# Mutating a minibinder against HslV

Let's begin with the surface our binder covers on HslV, an ATP-dependent protease subunit from Mannheimia haemolytica. It is mostly helical, with nonpolar side chains lying among acidic and basic ones. Against it sits a helical minibinder of 76 residues.

Here is the target: TTIVCVRKDGKVAIGGDGQATLGNCIEKGTVRKVRRLYKDKVVTGFAGSTADAFILRDLFEKKLELHQGHLVKSAVELAKEWRTERALRRLEAMMIVANDSEFLLVSGSGDVIEPEQDVLAIGSGGNYAKAAALALLRTENNLSAKEIVAEALKIAGDIDIYSNYNHVIEEV

And here is the starting binder: HLHMSTYRRLVYRQARGPDADRALDMYYSIVQGYVEGRLSYDEMRRLVQELVDKFGLDIDVDEFARDMERAVAEFR

Structure prediction before any mutation:
Amino acid sequence: TTIVCVRKDGKVAIGGDGQATLGNCIEKGTVRKVRRLYKDKVVTGFAGSTADAFILRDLFEKKLELHQGHLVKSAVELAKEWRTERALRRLEAMMIVANDSEFLLVSGSGDVIEPEQDVLAIGSGGNYAKAAALALLRTENNLSAKEIVAEALKIAGDIDIYSNYNHVIEEV
Amino acid sequence: HLHMSTYRRLVYRQARGPDADRALDMYYSIVQGYVEGRLSYDEMRRLVQELVDKFGLDIDVDEFARDMERAVAEFR
């Protein structure tokens, strides 16, 4: 799994691959790991089991409704509930949540992390995509945030055996 | 239609004391089995009925099952 989110020139883009792997076998190549929420104003990317992604997405959408789409408040409230509820502590996932201006990493440890360098990435291929995205952001080029995400996911797929090239990329 | 997090909260609140954690464990097992395709709709509905009966929940089983089916279909 590779999920990467980039901000460039006031635009936020997030993308992910489609591979679900069980042990050493590809189970599915068309998993949707990046999804729109809250009247299409928020996008999430997930690393973890499909069931954990379903549970956490539903909880996060409820937080967005309660907090009028406020990304940071909703992420903090999700992380708080995730950390404090016994039945939720067993969920092993990481997620990136994004709107048109901000994005955050939320984990099962209760962390809510802002990007320092306009990139966040998660999953087994996350560090490869992050390094690629950082290099592209630091060089002079005409690539959009979405195009940087596309190239970073391609590079991660070249390296990570648990990530494929069936990408979903959303400009928020 | 209700979010699955609403049903989760109802299950937790309506189950009593130490039973609340056991009720949520059963709830999550049903959700996981259905999302992963290990349970048919009818198997999931039957397990939802068992959850409601076991813990004495005041939750409409047919609505719960239909809302779960809808939420999972939108997710897939």

Structures and binding outcomes alike are computer predictions, reflecting a model's view of the interface rather than any measurement. Each mutant is made from, and compared with, the best design so far, which we'll call the working design. Mutations are always in the binder.

## V35Q

V35Q, in helix 2, ranks far lower, and we keep the valine. V35 rests against the target's T50, A51 and F54, whereas the glutamine mutant cannot be placed with confidence. A longer, polar side chain probably fits poorly on this largely nonpolar patch.

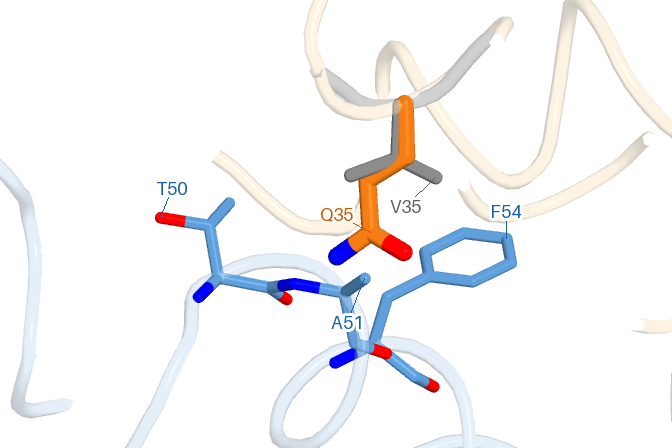
V35Q laid onto the earlier pose near target T50, A51 and F54, with the old side chain gray, the new one orange and target residues blue. Here and below, any dashes link polar atoms that lie close in one sampled model; the text counts only contacts that most of the models share.

## E36D

Next door, E36D leaves the ranking about where it was, so E36 stays. The glutamate lies against the target's A51, while the shorter aspartate only grazes target T50 and A51. That bit of packing seems to matter little.

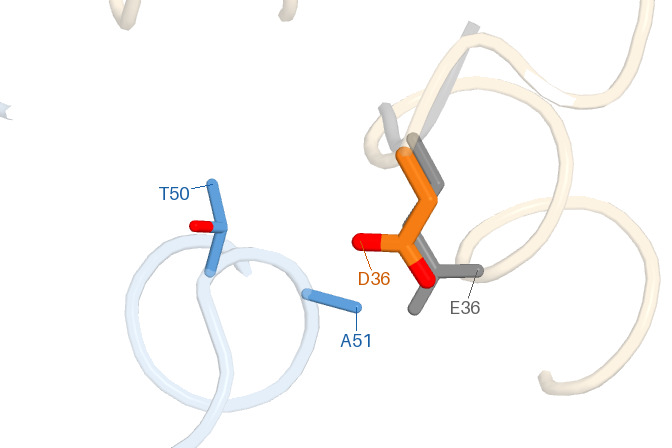
E36D beside the target's T50 and A51.

## Y28H

Y28H, also in helix 2, comes out about level and is not adopted. Tyrosine contacts the target's I55, A87 and L88; histidine meets target A51 in a shifted pose. The salt bridges from binder R8 to target E81 and from binder D21 to target R86 disappear. In exchange, binder R8 hydrogen-bonds to the backbone of target A87, and binder H3 settles against target D58 and K62. The changes may roughly cancel.

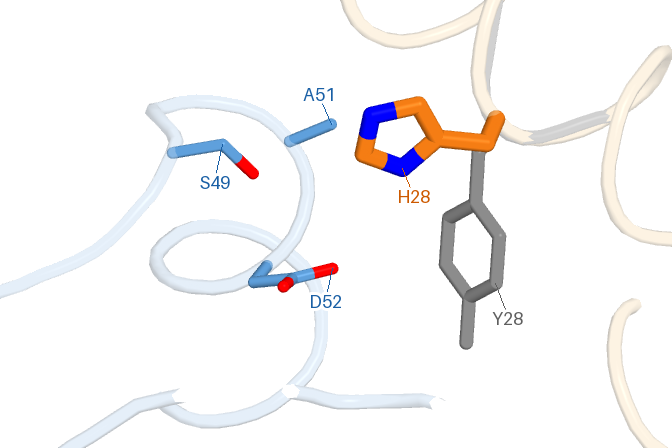
Y28H, with the old binder laid onto the new pose, near target S49, A51 and D52.

## R9E

In helix 1, R9E brings a predicted gain and enters the working design. Arginine has no lasting contact with the target, and glutamate just brushes the target's K62, while binder H3 loses its hydrogen bond to target D58. These contacts hardly explain the gain, though an acid may be more welcome than a base near that lysine.

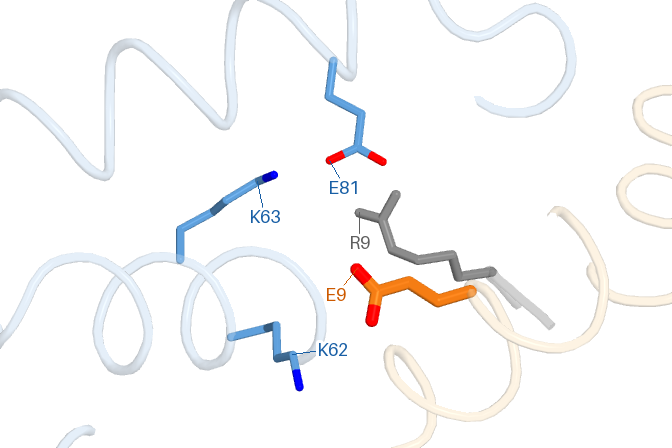
R9E with the target's K62, K63 and E81.

## A71Y

A71Y, in helix 4, ranks lower, so alanine remains. Both side chains touch the target's F54, but in the mutant, binder H3 loses its hydrogen bond to target E65. The bulky ring finds no new partner and may nudge the binder out of its fit.

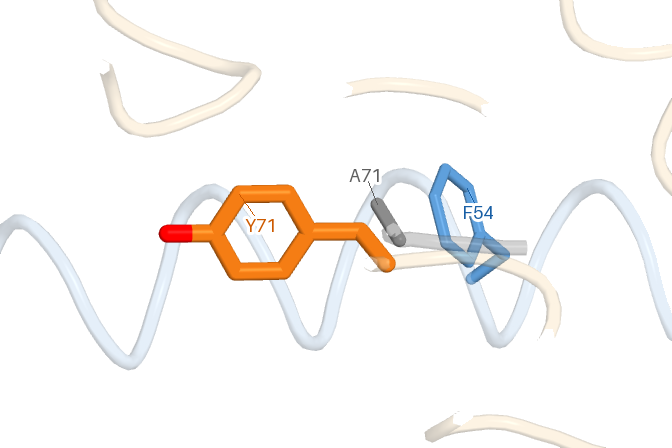
A71Y next to the target's F54.

## R8E

Reversing a charge in helix 1 with R8E gives a predicted loss, and we set it aside. In the working design, R8 forms salt bridges with the target's E81 and E85. Glutamate gives these up and puts a negative charge near target E81, so repulsion is a likely contributor.

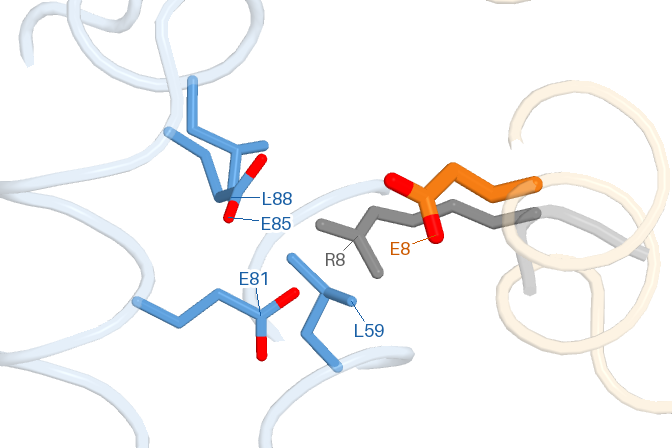
R8E among the target's L59, E81, E85 and L88.

## E36W

With E36W in helix 2, the design ranks lower, and glutamate stays. E36 leans on the target's A51, but the tryptophan mutant has no reliable pose to inspect. Since aspartate is tolerated here, the trouble may be bulk or the missing negative charge.

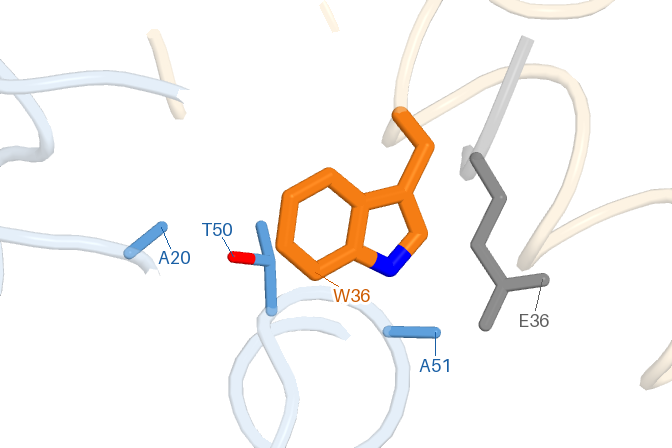
E36W near the target's A20, T50 and A51.

## M4R

M4R, at the start of helix 1, is a predicted loss and is dropped. Methionine lies against the target's F54, and its backbone hydrogen-bonds to target D58. Arginine merely skims that aspartate, and binder H3 loses its hydrogen bond to target E65. A charged group appears to be a poor substitute beside the aromatic ring.

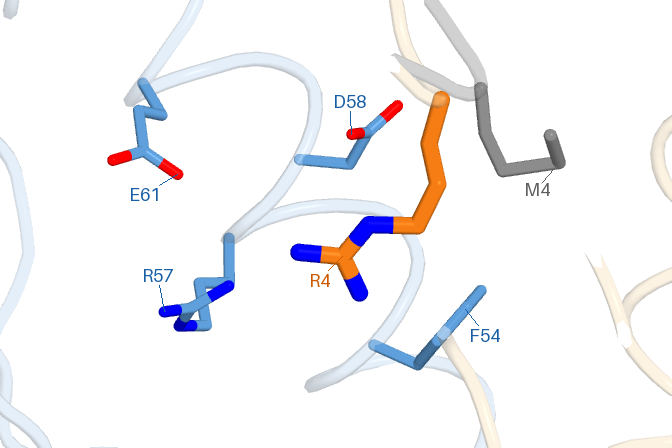
M4R with the target's F54, R57, D58 and E61.

## E74K

E74K, in helix 4, makes no real difference to the ranking and is not carried forward. Glutamate scarcely reaches the target's R35, and lysine finds no steady partner. Elsewhere, binder H3 regains its hydrogen bond to target D58 and takes over from binder S5 in touching target K62. Position 74 looks peripheral.

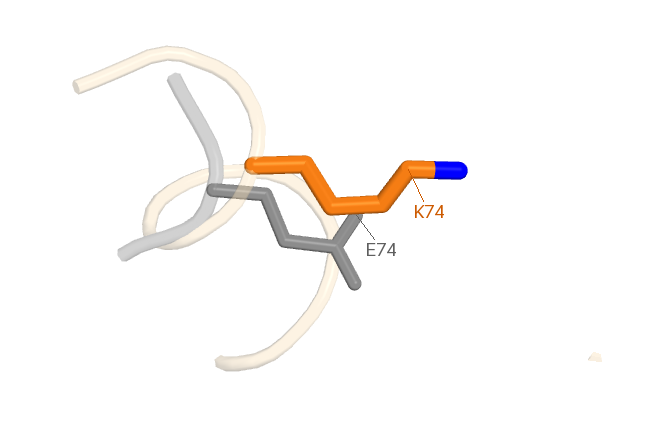
E74K, with no target residue close enough to draw.

## R8K

Back in helix 1, R8K ranks higher and joins R9E in the working design. Lysine keeps the salt bridges to the target's E81 and E85 and adds packing against target L59 and E85. Binder H3 gains contacts with target D58 and K62, and binder L24 with target E85, while binder S5 and F75 let go of target K62 and T50, respectively. With the charge unchanged, a closer fit is the plausible explanation.

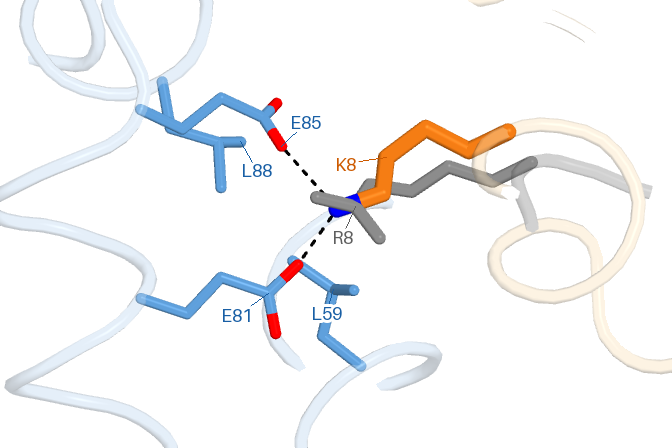
R8K among the target's L59, E81, E85 and L88.

## K8L

At the same position, K8L yields a predicted gain, and leucine goes forward. The salt bridges to the target's E81 and E85 vanish, and leucine meets target A87 instead. Binder Y12 now reaches target R86 and A87, and binder L24 moves from target E85 to A87, although binder D25 loses its salt bridge to target R86.

So the ranking does not depend on a positive charge here. Taking arginine, glutamate, lysine and leucine together, we might infer that the site disfavors an acid, and that nonpolar packing can outweigh salt bridges, which must compete with water.

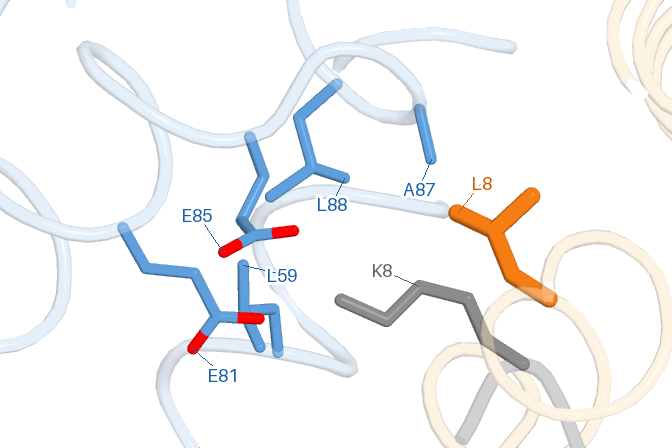
K8L with the target's L59, E81, E85, A87 and L88.

## S5T

S5T, in helix 1, ranks higher and becomes part of the working design. Like serine, threonine hydrogen-bonds to the target's D58 through both backbone and side chain, and touches target L59. It also presses against that aspartate, while binder Y27 replaces Y28 on target I55. The extra methyl group probably tightens the fit without sacrificing the hydroxyl.

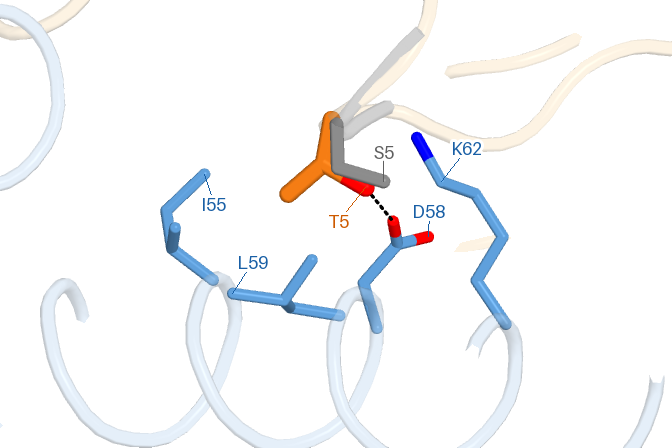
S5T beside the target's I55, D58, L59 and K62.

## M4H

One residue earlier, M4H produces a large predicted loss, so methionine stays. Histidine still touches the target's F54 and adds packing on target I55 and D58, but its backbone hydrogen bond to that aspartate is missing, as is the bond from binder T6 to target K62. Both replacements for M4 lose the backbone bond, which suggests that methionine helps seat this end of the helix.

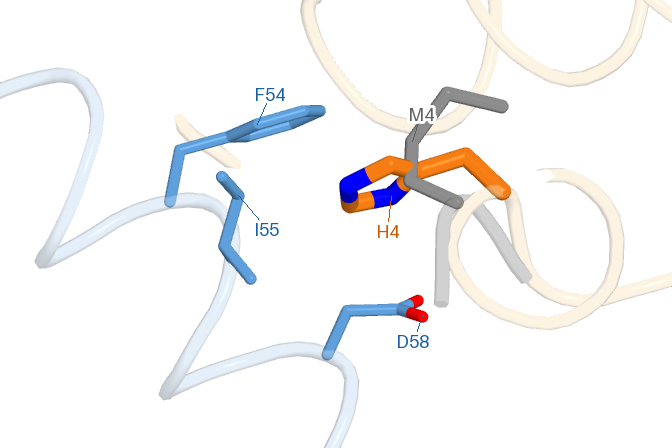
M4H against the target's F54, I55 and D58.

## L24W

L24W, in helix 2, ranks lower and is left behind. Leucine touches the target's A87; tryptophan does too, while also hydrogen-bonding to its backbone and reaching target R90 and L91. But binder Y28 loses its own bond to that backbone and its contact with target R90, turning toward target A51, D52 and I55. Tryptophan may be gaining contacts at its neighbor's expense.

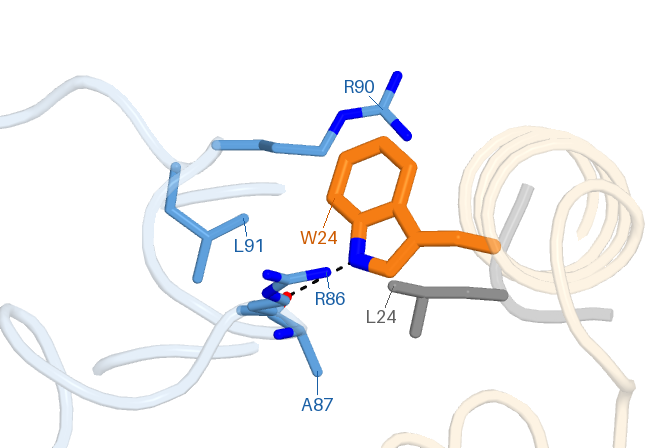
L24W near the target's R86, A87, R90 and L91.

## F75M

For F75M, in helix 4, the prediction is a loss, and we retain phenylalanine. Its ring nestles among the target's R35, T50, A53, F54 and R57. Methionine preserves the backbone hydrogen bond to target R35 but packs only against that residue and target F54. A slim, flexible chain presumably fills this space less well.

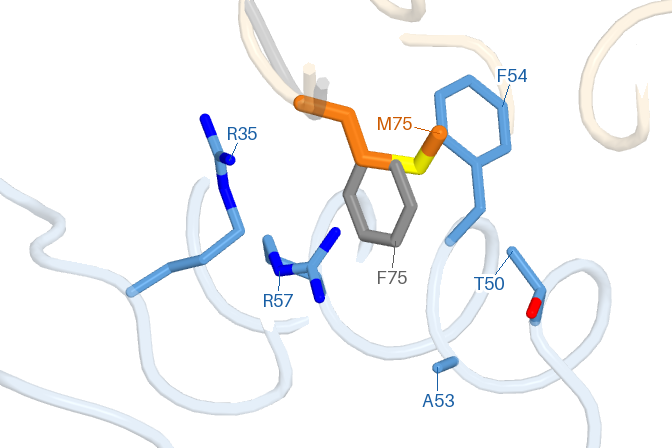
F75M among the target's R35, T50, A53, F54 and R57.

## E9P

E9P, in helix 1, ranks far lower, so glutamate remains. By now E9 forms a salt bridge with the target's K62, despite lying near the like charge of target E81. Proline makes no stable contact, and binder T6 also loses its hydrogen bond to target K62. Lacking a backbone amide hydrogen, proline may distort the helix as well.

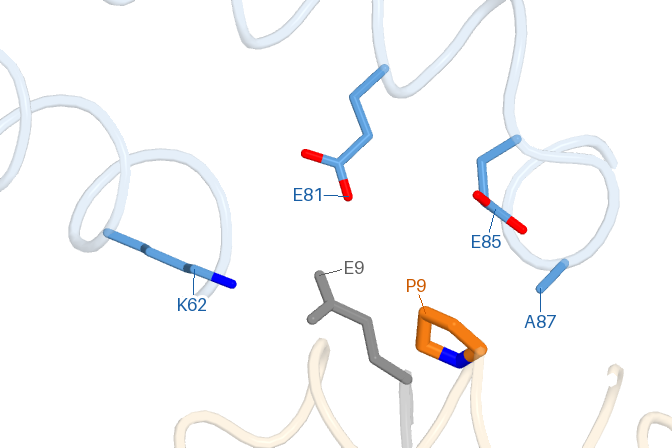
E9P with the target's K62, E81, E85 and A87.

## S5T, R8L and R9E together

The best design overall carries S5T, R9E and R8L, the last reached by way of lysine. It ranks far higher than the start, and its interface is predicted with confidence.

Here is its sequence: HLHMTTYLELVYRQARGPDADRALDMYYSIVQGYVEGRLSYDEMRRLVQELVDKFGLDIDVDEFARDMERAVAEFR

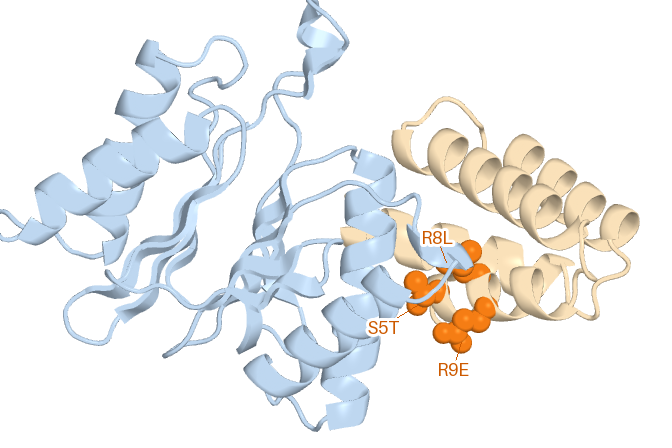
The final complex, with the target pale blue, the binder pale orange and the side chains changed from the start as orange spheres.

So what does this target want? The predictions favor nonpolar cover around its A51, F54 and I55, supplied by binder M4, Y27, V31, V35, A71, V72 and F75. Among the side chains compared, they prefer methionine at binder position 4, compact valine at 35, small alanine at 71 and an aromatic ring at 75.

Beside that patch, they favor hydrogen bonds to the target's D58, made by binder H3, the M4 backbone and T5, with threonine preferred to serine. The target's K62 pairs with binder T6 and an acid at binder position 9. At binder position 8 leucine ranks highest, though it shows no steady target contact in the final model, so its benefit may be indirect.

Toward the target's R86, A87 and R90, the modelled interface uses packing from binder Y12, L24 and Y28, and salt bridges from binder D21 and D25. Along the way, the binder tolerates histidine at 28, aspartate at 36 and lysine at 74.

What the predictions disfavor in the binder is arginine or histidine at 4, glutamine at 35, an acid at 8, proline at 9, methionine at 75, and large aromatic rings at 24, 36 and 71.